# Substitutions in a minibinder against a DUF2290 protein

The starting design is an 82-residue minibinder that lays two helices against a mostly helical patch of its target, a DUF2290 domain-containing protein from Burkholderiaceae. Every structure and binding effect described here is computed, not measured.

Target sequence: MNEKAFTLSLRDAHDFFSQLGLAQPLAGPTSLPVRKEFNRVALDTERPYTDVFFTGLKLGQYNFALKDFSYFQFSYTSAEDVRYAFYPSPFTTNALDLIAQLQQRLGTDEAADVEMMMTFAESQPVNYRRPVVRYEYNVEQYDAGVHPVSHFHIGTYGDDRWVLQPRLTPLAFSLVIAKLYFRPHWEAVTEGEGETRTNEFDRLLEKERGACEPTPEDKFAHETKAFYMA

Starting design: VSPADVAEAQKLEGQLQVVDAKIKKVMAQIKDAAENGPGGEDGPEVKALREELKVLQPEFSRLYNKKKVVLDRIAEQIKALQ

Computed backbone of the complex, before any changes:
């Protein structure tokens, strides 16, 4: 996948969430630069998730955010080195309602008032049910049986790697997140019952999966000896 | 419709307006201190104002949730008349 295809796929990911009424405006037009300040916090295993999440909001370390303040990161270094992440909002529905009502009452619509939001997170129950999801595709770091080319990390940063066969596009990654974490919106377009049941978002995901290039055979053959995601 | 519930909702709205004004003032002060104060965003003025916000936001939450309960009860009373 070249940089043009990456950029178009990123815009398609944002368009998907925008059409659902869930997206804030696209903050970064292309590849997200690596920030040492964010990485230092994100790699610190002693920090709670809320520290990582709010550091990303404060730094604007995302290509776009959703109206619940979840955000996506998409970084392109080369055709063989891409990294995506989704940082879910720690706010409960009740906390989001309170934030929205306070913003309305104050006459401000600036969702980026991170100080107010951090104070709400300290005084309200925090939602940890949706773990952070990170995707990496890196040919140079491949090590058979140790470091797969295409993989997920699920939860806070660690050495766990969930092996994938395909190289994901930004849109493919985003559709996986939408199906997992935004199920009511996904299921709202379901039609029919039983064997005639259809869902246009399932069709979109299937089409995008088919557009995802396979990991090169010489970089995946060893990985087929165990569990992997196709 | 209970006149006591309507009066309680109005009282809670008045209390919310006082807290709203305090929060708005503190947020404006934080913005100014972060841009113009010593140490910027990490300075002692911003830290002190965050502590004020930590007192005010739970009060907002408490009052808003109380008002919501009263408004829900009023809505049920109105529905029962229809």

On the binder's first helix, Glu13 and Asp20 form salt bridges with target Arg105. On its second, Gln57, Phe60 and Tyr64 cover a largely hydrophobic surface that includes target Leu98, Leu102, Met116 and Phe120. On either side, binder Arg50, Lys54 and Lys68 pair with target Glu115, Glu122 and Asp97, respectively.

Each candidate alters the parent sequence, meaning the best binder design so far.

## Glutamate 41 to tryptophan

What does a large aromatic side chain do in the binder's loop?

Result: The calculation favors this substitution, and it enters the parent sequence. Glu41 only grazes target Lys58, whereas Trp41 rests against target Ala111 and Glu115. The broad ring probably extends the interface into the loop.

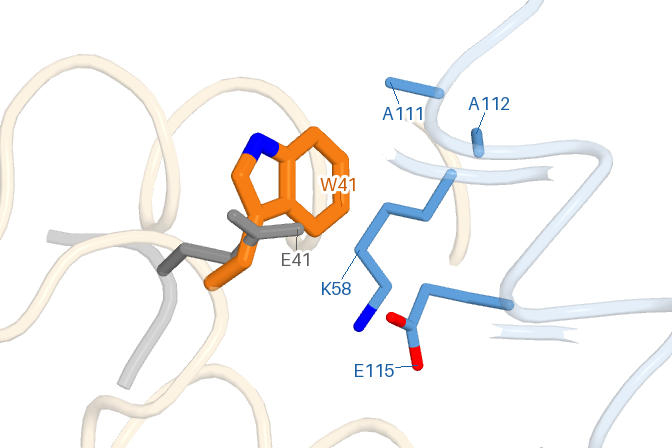
Glutamate 41 (gray, old) to tryptophan (orange, new), with target Lys58, Ala111, Ala112 and Glu115 in blue. Dashes in these pictures mark polar contacts in a single prediction; a bond that most other predictions lack is treated as absent in the text.

## Phenylalanine 60 to leucine

How does a smaller hydrophobic residue fare at this second-helix position?

Result: The candidate is a far poorer predicted binder and is dropped. Phe60 lies against target Leu102 and Arg105, while the leucine variant cannot be placed reliably. Lost ring packing is a plausible cause.

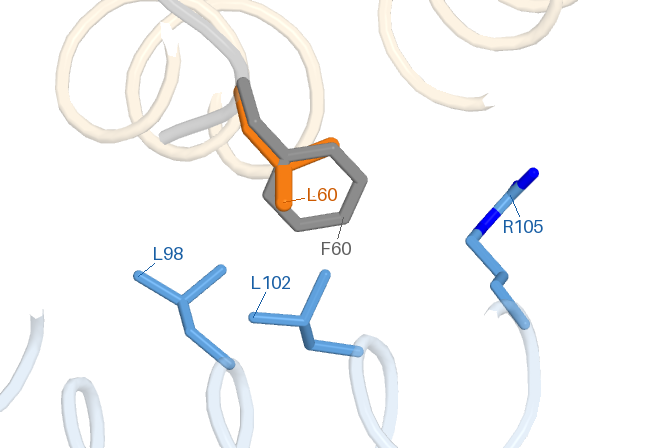
Phenylalanine 60 to leucine, with target Leu98, Leu102 and Arg105.

## Arginine 50 to glutamine

What follows when this second-helix residue becomes neutral?

Result: The substitution is predicted to destabilize the complex, so arginine stays. In the parent sequence, Arg50 forms salt bridges with target Glu115 and Glu122. The variant has no dependable pose, but this acidic patch probably prefers a positive partner.

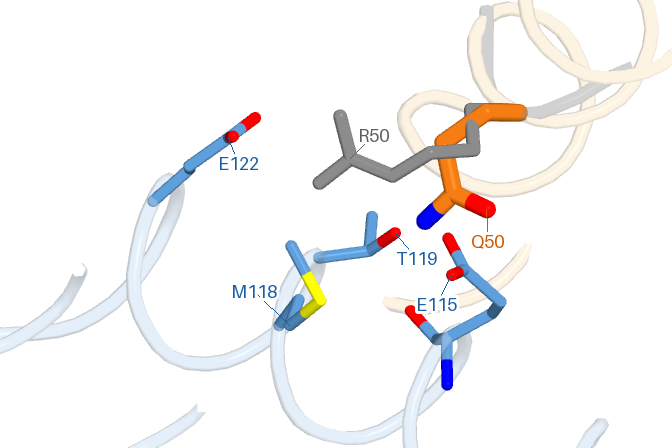
Arginine 50 to glutamine, overlaid on the parent's pose, with target Glu115, Thr119 and Glu122.

## Tryptophan 41 to leucine and phenylalanine 60 to methionine

What if the loop and the second helix each trade a ring for a nonaromatic side chain?

Result: The pair is strongly disfavored by the calculation, and neither is kept. Trp41 meets target Ala111 and Glu115, and Phe60 meets target Leu102 and Arg105. Where their replacements sit is uncertain, and this candidate cannot separate their effects.

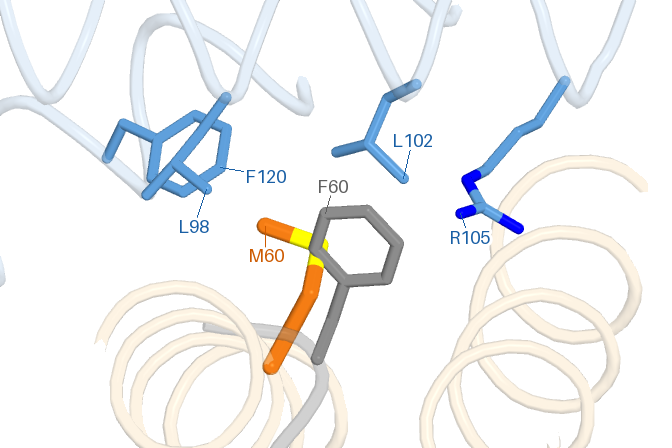
Phenylalanine 60 to methionine, with target Leu98, Leu102, Arg105 and Phe120.

## Phenylalanine 60 to tyrosine

What does adding a hydroxyl to the ring do?

Result: Substantial destabilization is predicted, and the parent sequence stands. The hydroxyl may be hard to accommodate where Phe60 meets target Leu102 and Arg105, though no trustworthy model is available to show this.

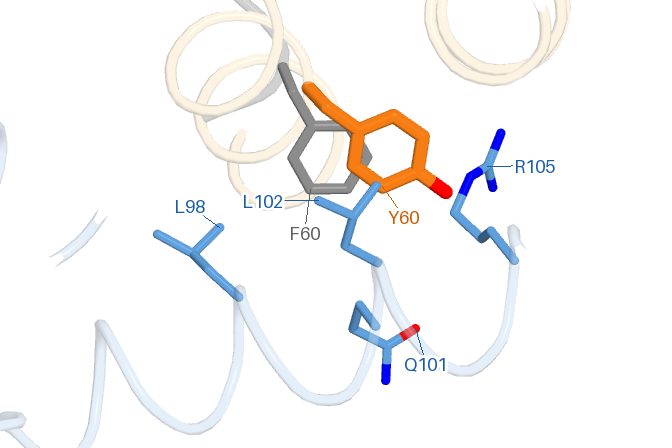
Phenylalanine 60 to tyrosine, overlaid on the parent's pose, with target Leu98, Gln101, Leu102 and Arg105.

## Serine 61 to tryptophan

How does a bulky residue fare one position along?

Result: The calculation strongly disfavors it, so serine remains. Ser61 sits at the edge of contact with target Leu98, Phe120 and Gln124. Tryptophan may be too large for that space, although the variant's placement is unresolved.

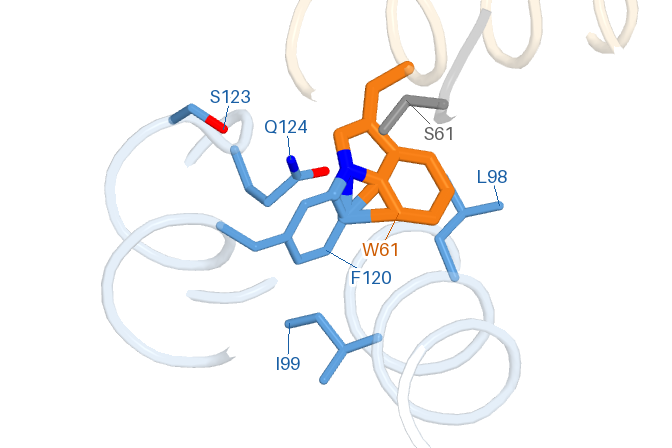
Serine 61 to tryptophan, with target Leu98, Phe120, Ser123 and Gln124.

## Glutamine 57 to phenylalanine

What happens when a ring replaces this amide on the second helix?

Result: The candidate is a better predicted binder and becomes the parent sequence. Gln57 hydrogen-bonds to the target backbone at Met116 and Phe120 and leans on target Thr119 and Phe120. Phe57 gives up those bonds and nestles among target Leu102, Met116, Thr119 and Phe120.

Elsewhere, binder Asp20, Ile23 and Lys54 lose packing against target Leu106, Leu102 and Thr119, respectively. Burying a ring in mostly nonpolar surroundings appears to outweigh these losses.

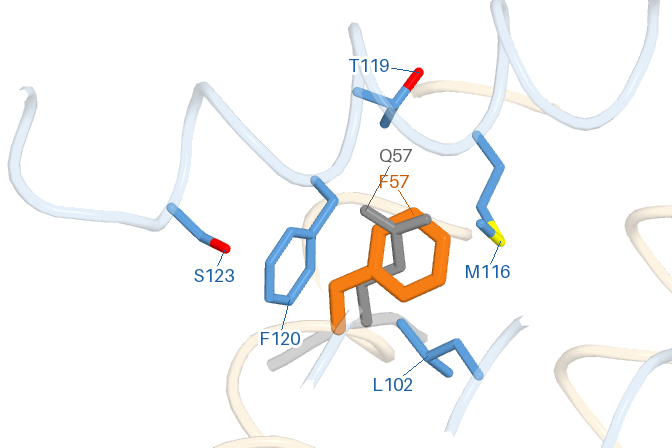
Glutamine 57 to phenylalanine, with target Leu102, Met116, Thr119 and Phe120.

## Aspartate 20 to tryptophan

What comes of exchanging a first-helix acid for a ring?

Result: This substitution is predicted to destabilize the complex greatly and is discarded. Both residues lie against target Arg105, but only aspartate forms a salt bridge, which suggests that the charge matters. Binder Met27 also replaces Ile23 against target Leu106.

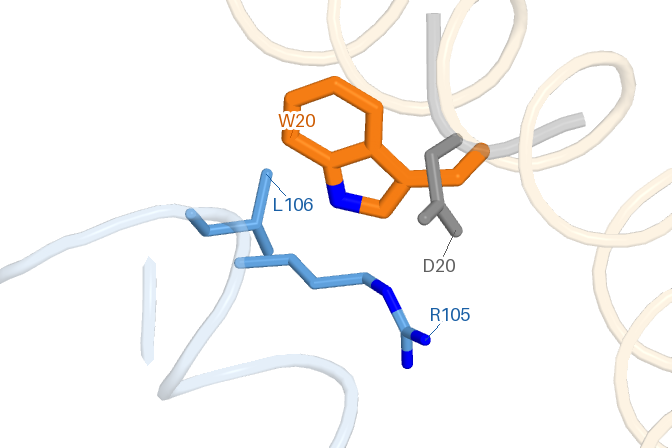
Aspartate 20 to tryptophan, with target Arg105 and Leu106.

## Serine 61 to methionine

How does a flexible, nonpolar side chain fare at position 61?

Result: Methionine makes a poorer predicted binder and is not kept. In the current parent sequence, Ser61 touches target Leu98 and hydrogen-bonds to target Gln124. Met61 reaches target Leu98, Phe120 and Gln124 without that bond. Binder Lys54 gains contact with target Thr119, while binder Pro58 loses target Ser123. Together with the tryptophan result, this suggests a site suited to a small polar residue.

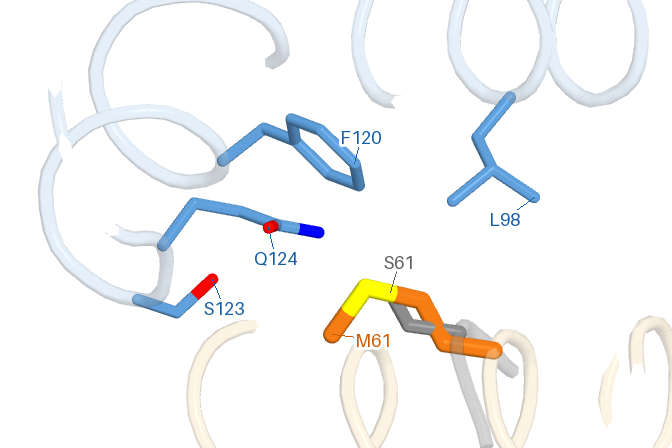
Serine 61 to methionine, with target Leu98, Phe120, Ser123 and Gln124.

## Lysine 24 to phenylalanine

What if this first-helix lysine becomes aromatic?

Result: The calculation disfavors the candidate, leaving the parent sequence unchanged. Phe24 settles against target Leu106, which Lys24 only brushes, but binder Lys31 loses its salt bridge to target Asp109. The added packing may not repay that loss.

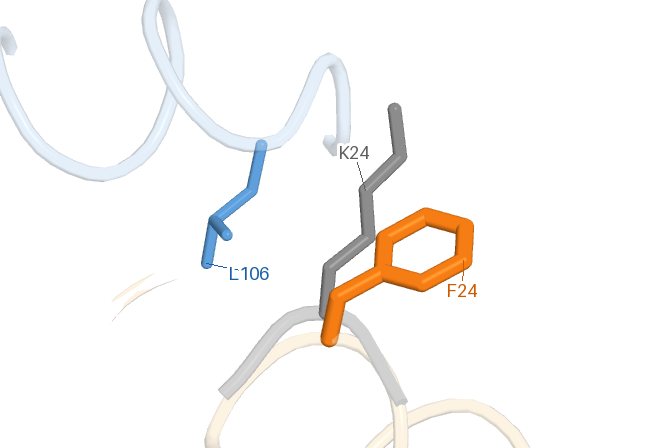
Lysine 24 to phenylalanine, with target Leu106.

## Proline 58 to leucine

What does leucine do in place of the second helix's proline?

Result: It is predicted to stabilize the complex and is carried forward. Both residues contact target Ser123, so the local contact does not explain the gain. Proline lacks a backbone amide hydrogen, and leucine may allow a more regular helix.

Contacts shift elsewhere: binder Asp20, Met27 and Ile30 gain target Leu106, Glu110 and Met116, respectively, while binder Met27, Lys31 and Phe57 lose target Ala112, Asp109 and Met116.

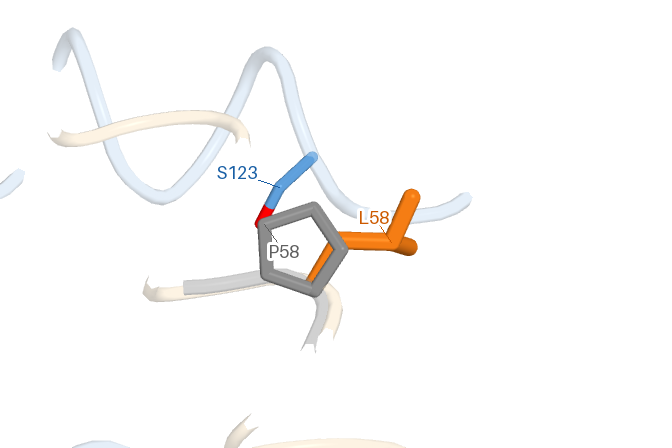
Proline 58 to leucine, with target Ser123.

## Phenylalanine 60 to methionine

How does methionine fare alone, with binder Phe57 and Leu58 in place?

Result: The candidate is a much poorer predicted binder and is set aside. Phe60 now covers target Leu98, Leu102 and Arg105. Met60 keeps the leucines but trades the arginine for target Phe120. Binder Glu13 and Leu16 also lose their interactions with target Arg105, and binder Asp20 loses target Leu106. The ring may help position the arginine for the first helix.

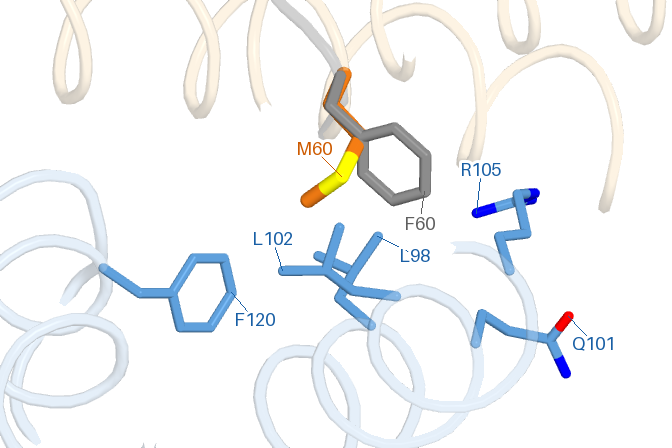
Phenylalanine 60 to methionine, with target Leu98, Leu102, Arg105 and Phe120.

## Phenylalanine 60 to tyrosine in the current parent sequence

What does tyrosine do in this same setting?

Result: The calculation strongly disfavors it, and Phe60 stays. Tyr60 touches the same target residues, Leu98, Leu102 and Arg105. However, binder Leu16, Asp20 and Ile30 lose packing against target Arg105, Leu106 and Met116, respectively, while binder Lys24 and Phe57 pick up the latter two. The hydroxyl may disturb how the helices sit.

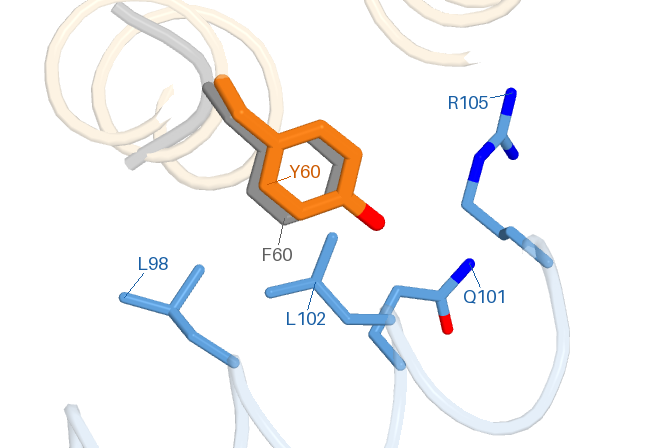
Phenylalanine 60 to tyrosine, with target Leu98, Gln101, Leu102 and Arg105.

## Glutamine 17 to glutamate

What does another negative charge on the first helix do?

Result: Predicted binding is about the same, and the parent sequence is retained. Either residue only skims target Arg105, so the acid seems poorly placed for a salt bridge. Binder Arg50 gains a bridge to target Glu122 and loses packing against target Glu115.

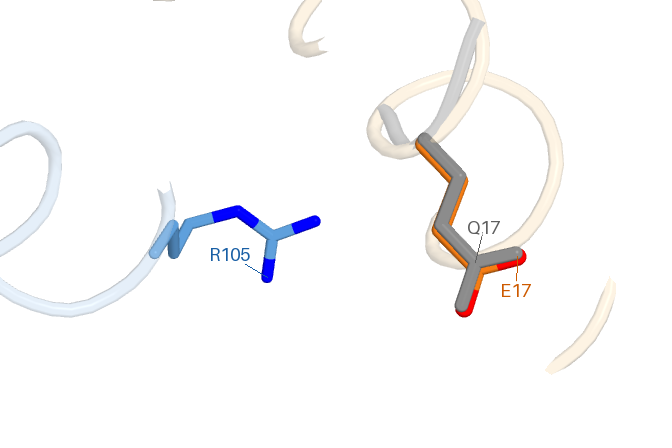
Glutamine 17 to glutamate, with target Arg105.

## Isoleucine 23 to leucine and arginine 50 to lysine

What follows from a conservative substitution on each helix?

Result: The pair is favored by the calculation, and both join the parent sequence. Ile23 lightly touches target Leu102 and Leu106, and Leu23 only grazes the former. Lys50 keeps arginine's salt bridge to target Glu115, but not its packing there or its hydrogen bonds to that residue's backbone and target Thr119. Binder Lys24 gains contact with target Leu106. These contacts do not clearly explain the gain, and neither substitution can be credited alone.

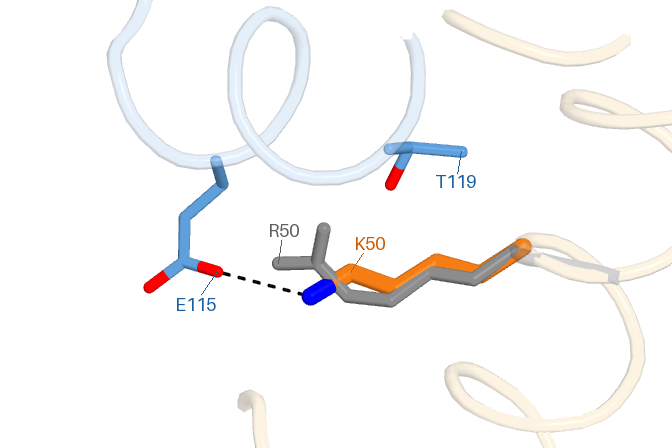
Arginine 50 to lysine, with target Glu115 and Thr119.

## Lysine 31 to asparagine

What if this first-helix residue becomes shorter and neutral?

Result: The calculation shows no clear preference, so lysine stays. Lys31 makes only marginal contact with target Glu110, as does Asn31 with target Met116, consistent with a peripheral position.

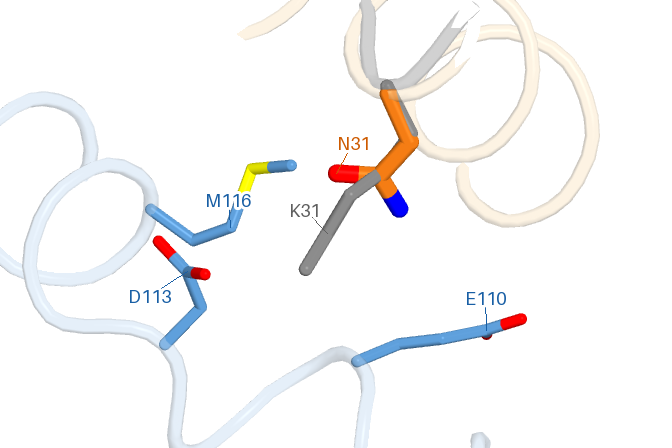
Lysine 31 to asparagine, with target Glu110, Asp113 and Met116.

## The final design and what this target wants

The best design carries Leu23, Trp41, Lys50, Phe57 and Leu58. It is a far better predicted binder than the start, and its interface is modelled with confidence.

Final sequence: VSPADVAEAQKLEGQLQVVDAKLKKVMAQIKDAAENGPGGWDGPEVKALKEELKVLFLEFSRLYNKKKVVLDRIAEQIKALQ

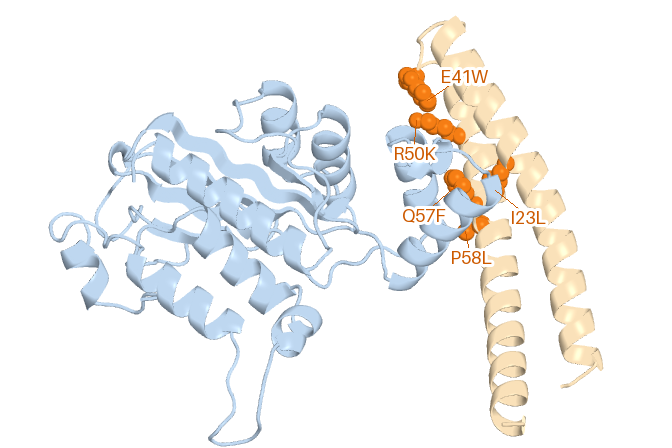
The final complex, with the target pale blue, the binder pale orange and side chains that differ from the start as orange spheres.

The predictions favor a nonpolar aromatic center, with binder Phe57 against target Leu102, Thr119 and Phe120, and binder Phe60 against target Leu98, Leu102 and Arg105. Around it they favor complementary charges: an acid at binder position 20 for target Arg105, and a positive residue at 50 for target Glu115. They also prefer tryptophan at loop position 41, leucine over proline at 58, and a small serine at 61 that can hydrogen-bond to target Gln124. Binder Glu13, Leu16, Tyr64 and Lys68 contribute modelled contacts too, but no candidate tests them.

In the binder, the calculations argue against leucine, methionine or tyrosine at 60, bulky residues at 61, phenylalanine at 24, and giving up the charges at 20 or 50. Extra hydrophobic contact alone does not assure a better predicted binder, so check which polar interactions it displaces and how the rest of the interface responds.